Engineer: The target is a heavy-metal-associated domain-containing protein from Bacillaceae.

Target sequence: MLTHKLSIQNIQEEDEKKIREALYDVWGVRDVELNTETGEATISYNEQSGSIQDFQQAIIDLGYEANKLEE

Starting minibinder: SAAEEAKRRRILAKIIRIVREAFREAGGRIKVSEFRDVARPIKQRMKRKALDPGDVGMSQEDVRQALQAAADGDGYVTADEFIEVLRRQVRLN

Structure prediction before any mutation:
């Protein structure tokens, strides 16, 4: 079980549902916390099933830029 | 052990039923490029049964890559092809 953070650029409050749904579509995701004011998403997931690259790709496919935040 | 294999078979049977329902709702065949159209309902149905893909060795990227290799010339796969990929991937530790 890992937790990773993404920074998602230029999101609006109306985008929250779309972004959360896209992240929850990835296998292994257990919890998503999204702050629409900062664009920061915190994802708790099972690393045997999902990866941070899968989360980034799900967001990129929606048309957003997403960057992995260092821990 | 025989007990671990029996547990694996029971869990796999549940997943197979979930996959067949997801493919039925998607029209029987899917394009691998649209894999997310079945991955989401599979995950949601597994969650309702207290199952997680990671606990049984189901990696989304690994499954997608295996399906791309199995797809026919127009890029489609069936439920049976999906299930065959899962039989090789499902493990319990």
């Amino acid at each position: 079980m890992l937790t990773h953070k993404l920074s998602i650029q230029n999101i609006q409050e109306e985008d929250e549902k779309k972004i959360r749904e896209a992240l929850y579509d990835v296998w292994g995701v257990r919890d998503v916390e999204l702050n629409t004011e900062t664009g920061e998403a915190t994802i708790s997931y099972n690393e045997q099933s999902g990866s941070i690259q899968d989360f980034q790709q799900a967001i990129i496919d929606l048309g957003y830029e997403a960057n992995k935040l260092e821990e | 052990s025989a007990a671990e294999e029996a547990k694996r078979r029971r869990i796999l049977a549940k997943i197979i039923r979930i996959v067949r329902e997801a493919f039925r709702e998607a029209g029987g065949r899917i394009k691998v490029s649209e894999f997310r159209d079945v991955a989401r309902p599979i995950k949601q149905r597994m969650k309702r049964k207290a199952l997680d893909p990671g606990d049984v060795g189901m990696s989304q990227e690994d499954v997608r890559q295996a399906l791309q290799a199995a797809a026919d010339g127009d890029g489609y796969v069936t439920a049976d092809e999906f299930i065959e990929v899962l039989r090789r991937q499902v493990r319990l530790n």

Analyst: All structures here are computed, and every statement about binding is a prediction from a modelled interface, not a measurement.

Engineer: What does changing the binder's serine 59 to aspartate do?

Analyst: That variant comes out behind the starting design in the prediction. Ser59, in a loop, only grazes the target's Trp27, Gln48 and Ser49. With aspartate, no reliable binding arrangement emerges, so the contacts cannot explain the loss.

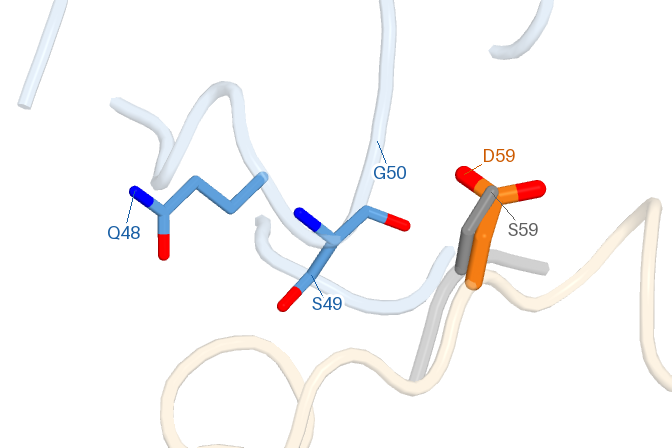
Serine 59 to aspartate near target Gln48, Ser49 and Gly50, with the old side chain gray, the new one orange and target residues blue. The close-ups each come from a single predicted structure, whose polar contacts are dashed; the text counts only contacts that most of the models share.

Engineer: And proline 53 to leucine, in the same loop?

Analyst: It is expected to reduce affinity. Pro53 rests against the target's Trp27, while the leucine variant's placement is uncertain. Proline restricts the backbone, so it may hold the loop in a shape that fits the tryptophan.

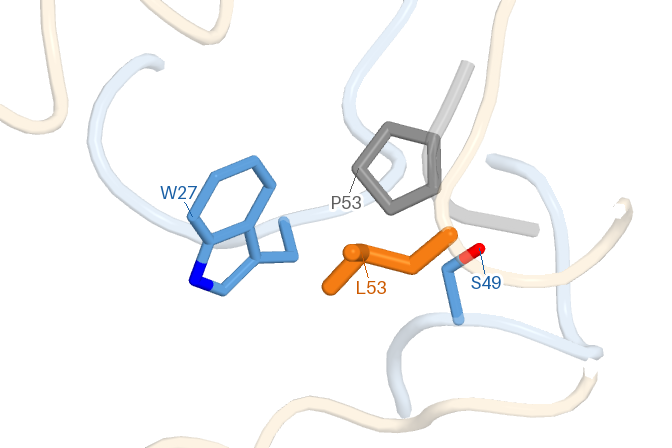
Proline 53 to leucine, with target Trp27 and Ser49.

Engineer: What about aspartate 52 to glutamate together with glycine 54 to glutamine?

Analyst: The prediction is about level, so the starting design remains the incumbent. Binder Asp52 forms a salt bridge with target Arg30 and a hydrogen bond to Asn46, whereas Glu52 finds no lasting partner here. Gln54 keeps glycine's backbone hydrogen bond to target Ser49 and adds packing against Gly28 and Asn46. Elsewhere, binder Arg40 loses its salt bridge to target Asp25. Gains and losses may cancel.

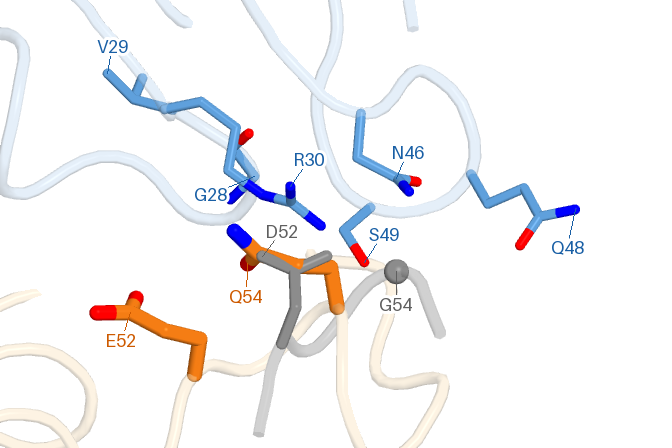
Aspartate 52 to glutamate and glycine 54 to glutamine, with target Gly28, Arg30, Asn46 and Ser49.

Engineer: How does glycine 54 to leucine fare?

Analyst: This variant is expected to be a weaker binder. It has no dependable pose, leaving the fate of the backbone bond to target Ser49 unknown. Glycine permits tight turns that a bulky leucine might strain.

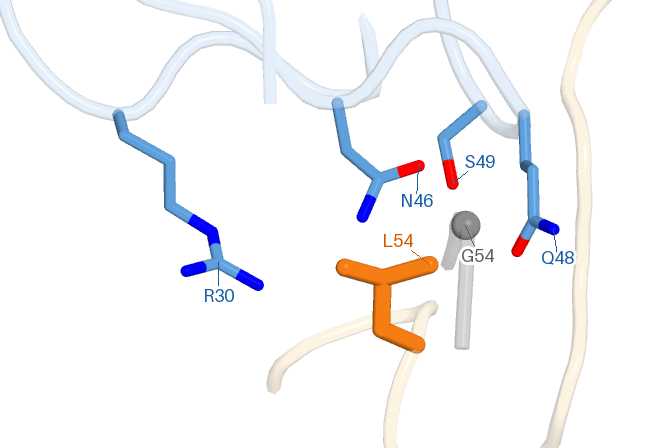
Glycine 54 to leucine, with target Arg30, Asn46, Gln48 and Ser49.

Engineer: In the binder's third helix, what about glutamate 61 to tryptophan plus valine 63 to proline?

Analyst: The pair falls behind in the prediction. Originally, Glu61 sits near the like-charged target Asp54, and Val63 touches target Trp27. The new contacts are uncertain. Proline could disrupt the helix, but neither substitution can be blamed separately.

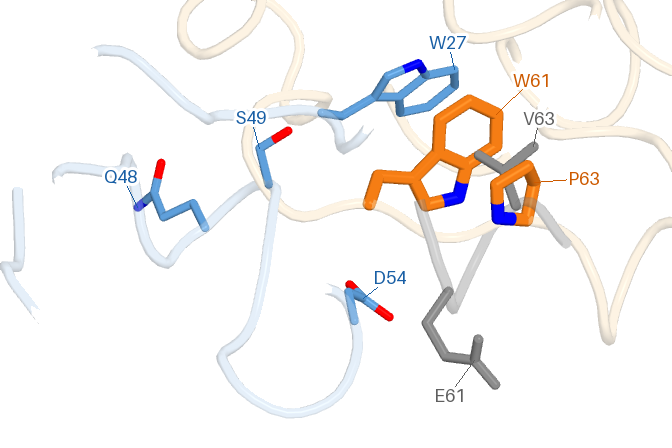
Glutamate 61 to tryptophan and valine 63 to proline, laid onto the earlier design's pose, with target Trp27 and Asp54.

Engineer: What happens with aspartate 52 to glutamate alone?

Analyst: It comes out far ahead in the prediction and becomes the incumbent. Glu52 trades aspartate's links to target Arg30 and Asn46 for a hydrogen bond to Ser49, and binder Gln60 gains packing against target Asp54. The longer side chain may let the loop settle better, even at the cost of a salt bridge. This also suggests that glutamine at 54 cancelled the benefit earlier.

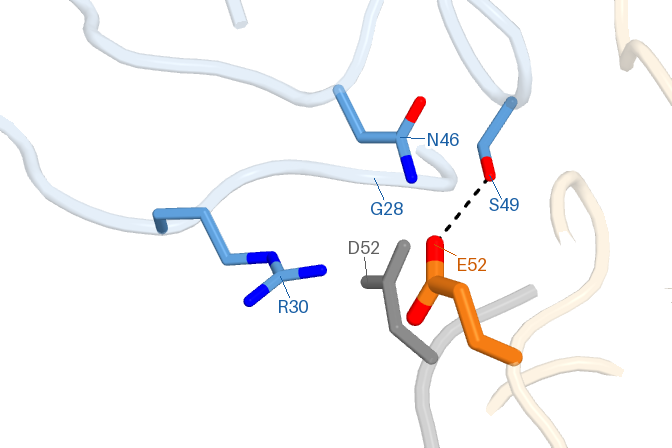
Aspartate 52 to glutamate, with target Arg30, Asn46 and Ser49.

Engineer: From there, what about glutamate 52 to leucine?

Analyst: Predicted affinity drops sharply, so Glu52 stays. Leucine's side chain cannot make the hydrogen bond to target Ser49, and the binder has no well-defined placement. The position appears to need a polar group with enough reach.

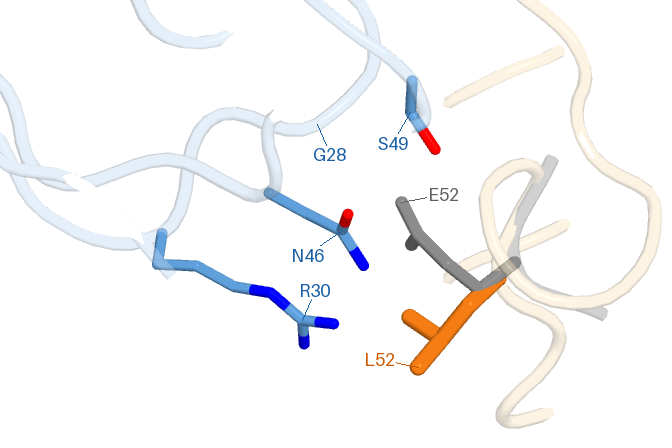
Glutamate 52 to leucine, with target Arg30, Asn46 and Ser49.

Engineer: In the second helix, how does lysine 43 to phenylalanine do?

Analyst: It is expected to enhance affinity and is carried forward. Lys43 hydrogen-bonds to the backbone of target Tyr24 and Val26 and lies against Val26 and Trp27. Phenylalanine gives up those bonds but covers Val26, Trp27, Gly28 and Val29. Broader packing plausibly outweighs the lost polar contacts here.

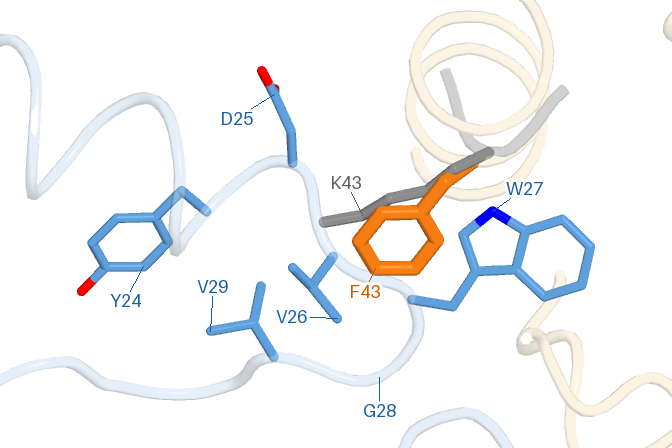
Lysine 43 to phenylalanine, with the target stretch from Tyr24 to Val29.

Engineer: And phenylalanine 43 to leucine?

Analyst: That comes out behind the incumbent in the prediction. Of the ring's target contacts, leucine retains only Trp27, while binder Glu52 switches from packing against target Asn46 to hydrogen-bonding with it. Being hydrophobic seems insufficient without the reach to span this loop.

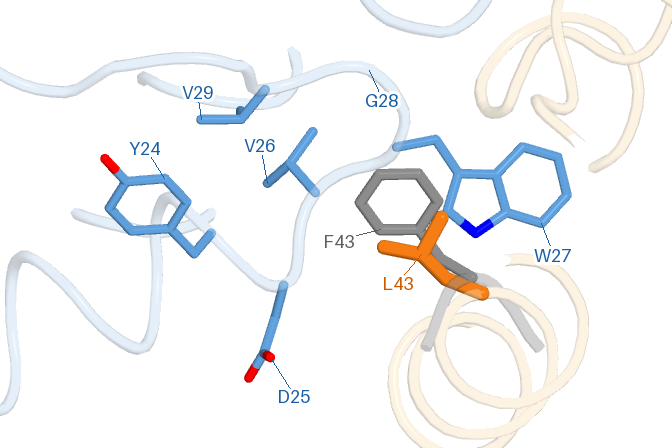
Phenylalanine 43 to leucine, with target Val26, Trp27, Gly28 and Val29.

Engineer: What about proline 53 to tyrosine with glutamine 60 to tyrosine?

Analyst: The variant is expected to be a much weaker binder. In the incumbent, Pro53 touches target Trp27 and Ser49. Gln60, in the third helix, nestles against target Trp27 and Asp54, hydrogen-bonds to Trp27's backbone, and pairs its own backbone with Ser49's. The tyrosines may crowd this region, but there is no trustworthy pose, and their effects cannot be separated.

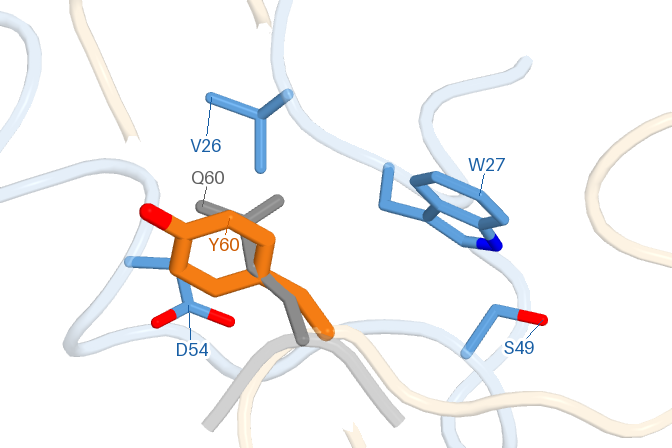
Glutamine 60 to tyrosine, with target Val26, Trp27, Ser49 and Asp54.

Engineer: How does glutamate 61 to tyrosine fare?

Analyst: It comes out ahead in the prediction, joining Glu52 and Phe43 in the incumbent. Tyrosine removes a negative charge beside target Asp54, leans on Gln53 and makes a backbone hydrogen bond to Asp54. Relief of repulsion and new packing could both help. Meanwhile, binder Arg36 shifts its salt bridge from target Asp61 to Asp25.

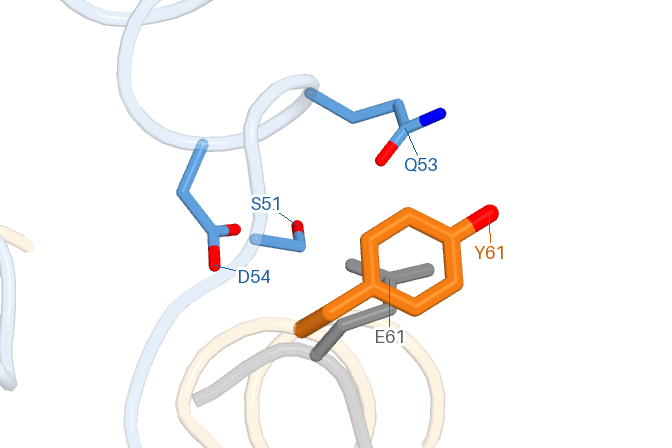
Glutamate 61 to tyrosine, with target Ser51, Gln53 and Asp54.

Engineer: Next door, what does glutamine 60 to glutamate do?

Analyst: It is expected to reduce affinity greatly. The hydrogen bonds to target Trp27 and Ser49 survive, but contact with Val26 goes, and a negative charge now sits near target Asp54. Binder Arg64 gains a salt bridge to that aspartate, and Arg36 swings from target Asp25 to Asp61 and Ala58. Repulsion probably outweighs these new contacts.

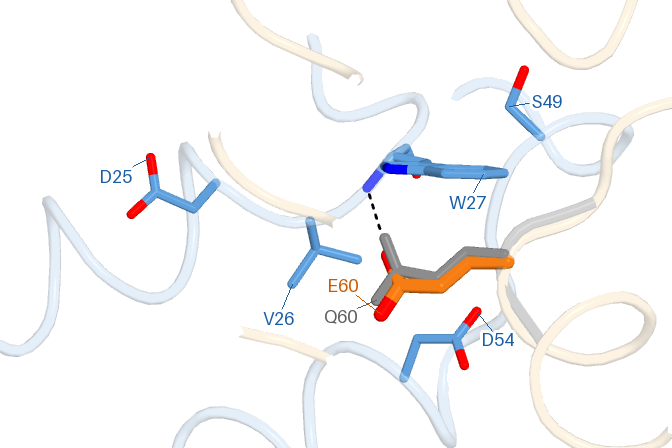
Glutamine 60 to glutamate, with target Val26, Trp27, Ser49 and Asp54.

Engineer: What about arginine 36 to leucine, in the second helix?

Analyst: The prediction puts it far behind. Arg36 lies against target Ala22 and Asp25, forming a salt bridge with the latter, while leucine merely brushes target Asp61. Binder Ile42 also loses contact with target Trp27, and Phe43 with Val29. A long, positive side chain seems to anchor this helix on an acidic surface.

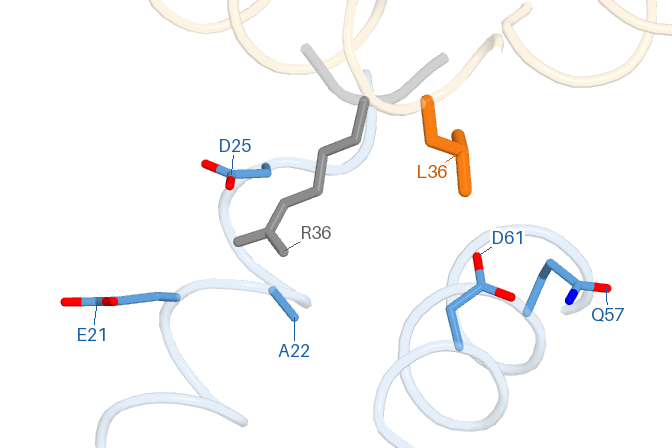
Arginine 36 to leucine, with target Ala22, Asp25 and Asp61.

Engineer: A turn along that helix, what about alanine 39 to glycine?

Analyst: A much weaker binder is expected, so alanine stays. Ala39 both touches target Trp27 and makes a backbone hydrogen bond to it, whereas glycine holds no stable contact. Again, binder Ile42 parts from Trp27, and Phe43 from target Val29. Removing the methyl group may leave a gap and loosen the helix.

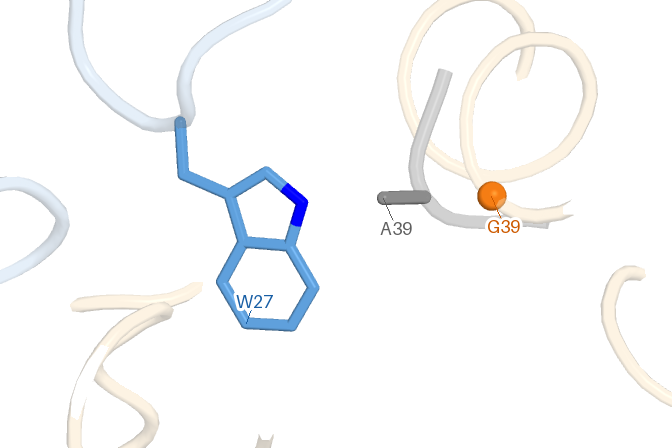
Alanine 39 to glycine, with target Trp27.

Engineer: What happens with phenylalanine 43 to lysine plus serine 59 to lysine?

Analyst: This variant is expected to be a stronger binder and becomes the incumbent. Lys43 exchanges the ring's broad packing for hydrogen bonds to the backbone of target Tyr24, Val26 and Val29, while still touching Trp27. Lys59 rests against target Gln48, which serine only grazed, and binder Phe35 gains contact with Trp27. Phenylalanine's earlier advantage might seem to point to Lys59, but position 61 has changed since, so neither substitution can take the credit alone.

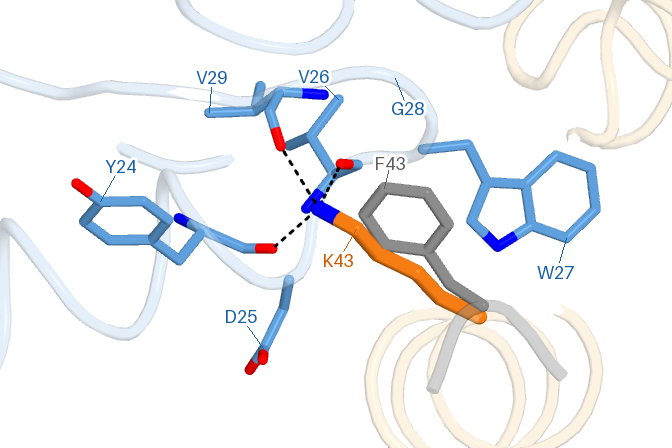
Phenylalanine 43 to lysine, with target Tyr24, Val26, Trp27 and Val29.

Engineer: And glutamine 60 to aspartate?

Analyst: It comes out far behind in the prediction. Aspartate keeps glutamine's packing partners and hydrogen bonds but brings a like charge close to target Asp54. Binder Arg64 gains a salt bridge to Asp54, while Arg36 leaves target Ala22 and Asp25 for Val26, and binder Ile42 loses Trp27. Both acids fare poorly at 60, which suggests charge matters more than length.

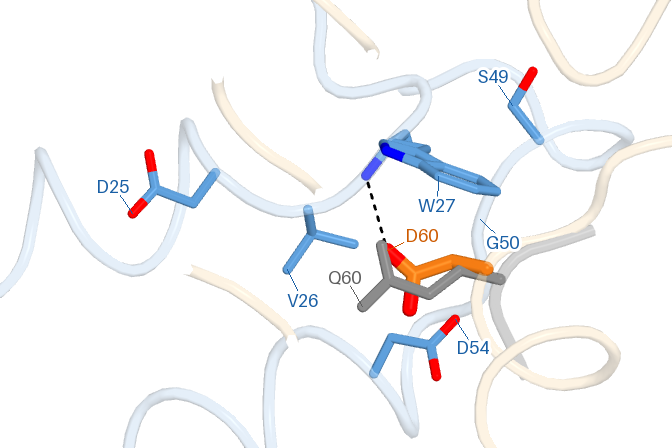
Glutamine 60 to aspartate, with target Val26, Trp27, Ser49 and Asp54.

Engineer: Which design is best overall?

Analyst: The one carrying aspartate 52 to glutamate, serine 59 to lysine and glutamate 61 to tyrosine, with position 43 back at lysine. It is expected to be a much stronger binder than the start, and its interface is modelled with confidence.

Final sequence: SAAEEAKRRRILAKIIRIVREAFREAGGRIKVSEFRDVARPIKQRMKRKALEPGDVGMKQYDVRQALQAAADGDGYVTADEFIEVLRRQVRLN

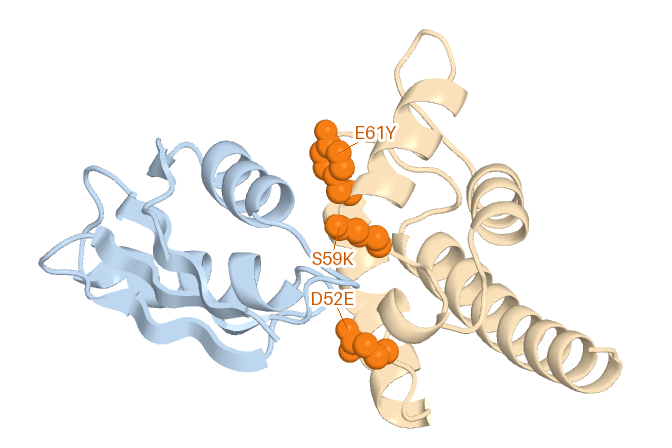
The whole final complex, with the target pale blue, the binder pale orange and side chains that differ from the start as orange spheres.

Engineer: So what does this target want from a binder?

Analyst: The predictions favor a snug enclosure for target Trp27, built from binder Phe35, Ala39, Ile42, Lys43, Pro53, Met58, Gln60 and Val63. Position 43 does best when it spans the target loop, with lysine's hydrogen bonds or phenylalanine's ring. Alongside, binder Glu52 and the backbones of Gly54 and Gln60 hydrogen-bond to target Ser49, and Lys59 meets target Gln48.

They also favor positive charge facing the target's acids: binder Arg36 and Arg40 pair with Asp25, and Arg64 with Asp61. Near target Asp54, neutral glutamine at 60 and tyrosine at 61 are preferred.

The predictions argue against acids at 60 or 61, glycine at 39, and leucine at 36, 43 or 52. They also disfavor aspartate at 59 and bulky replacements for the loop's Pro53 and Gly54.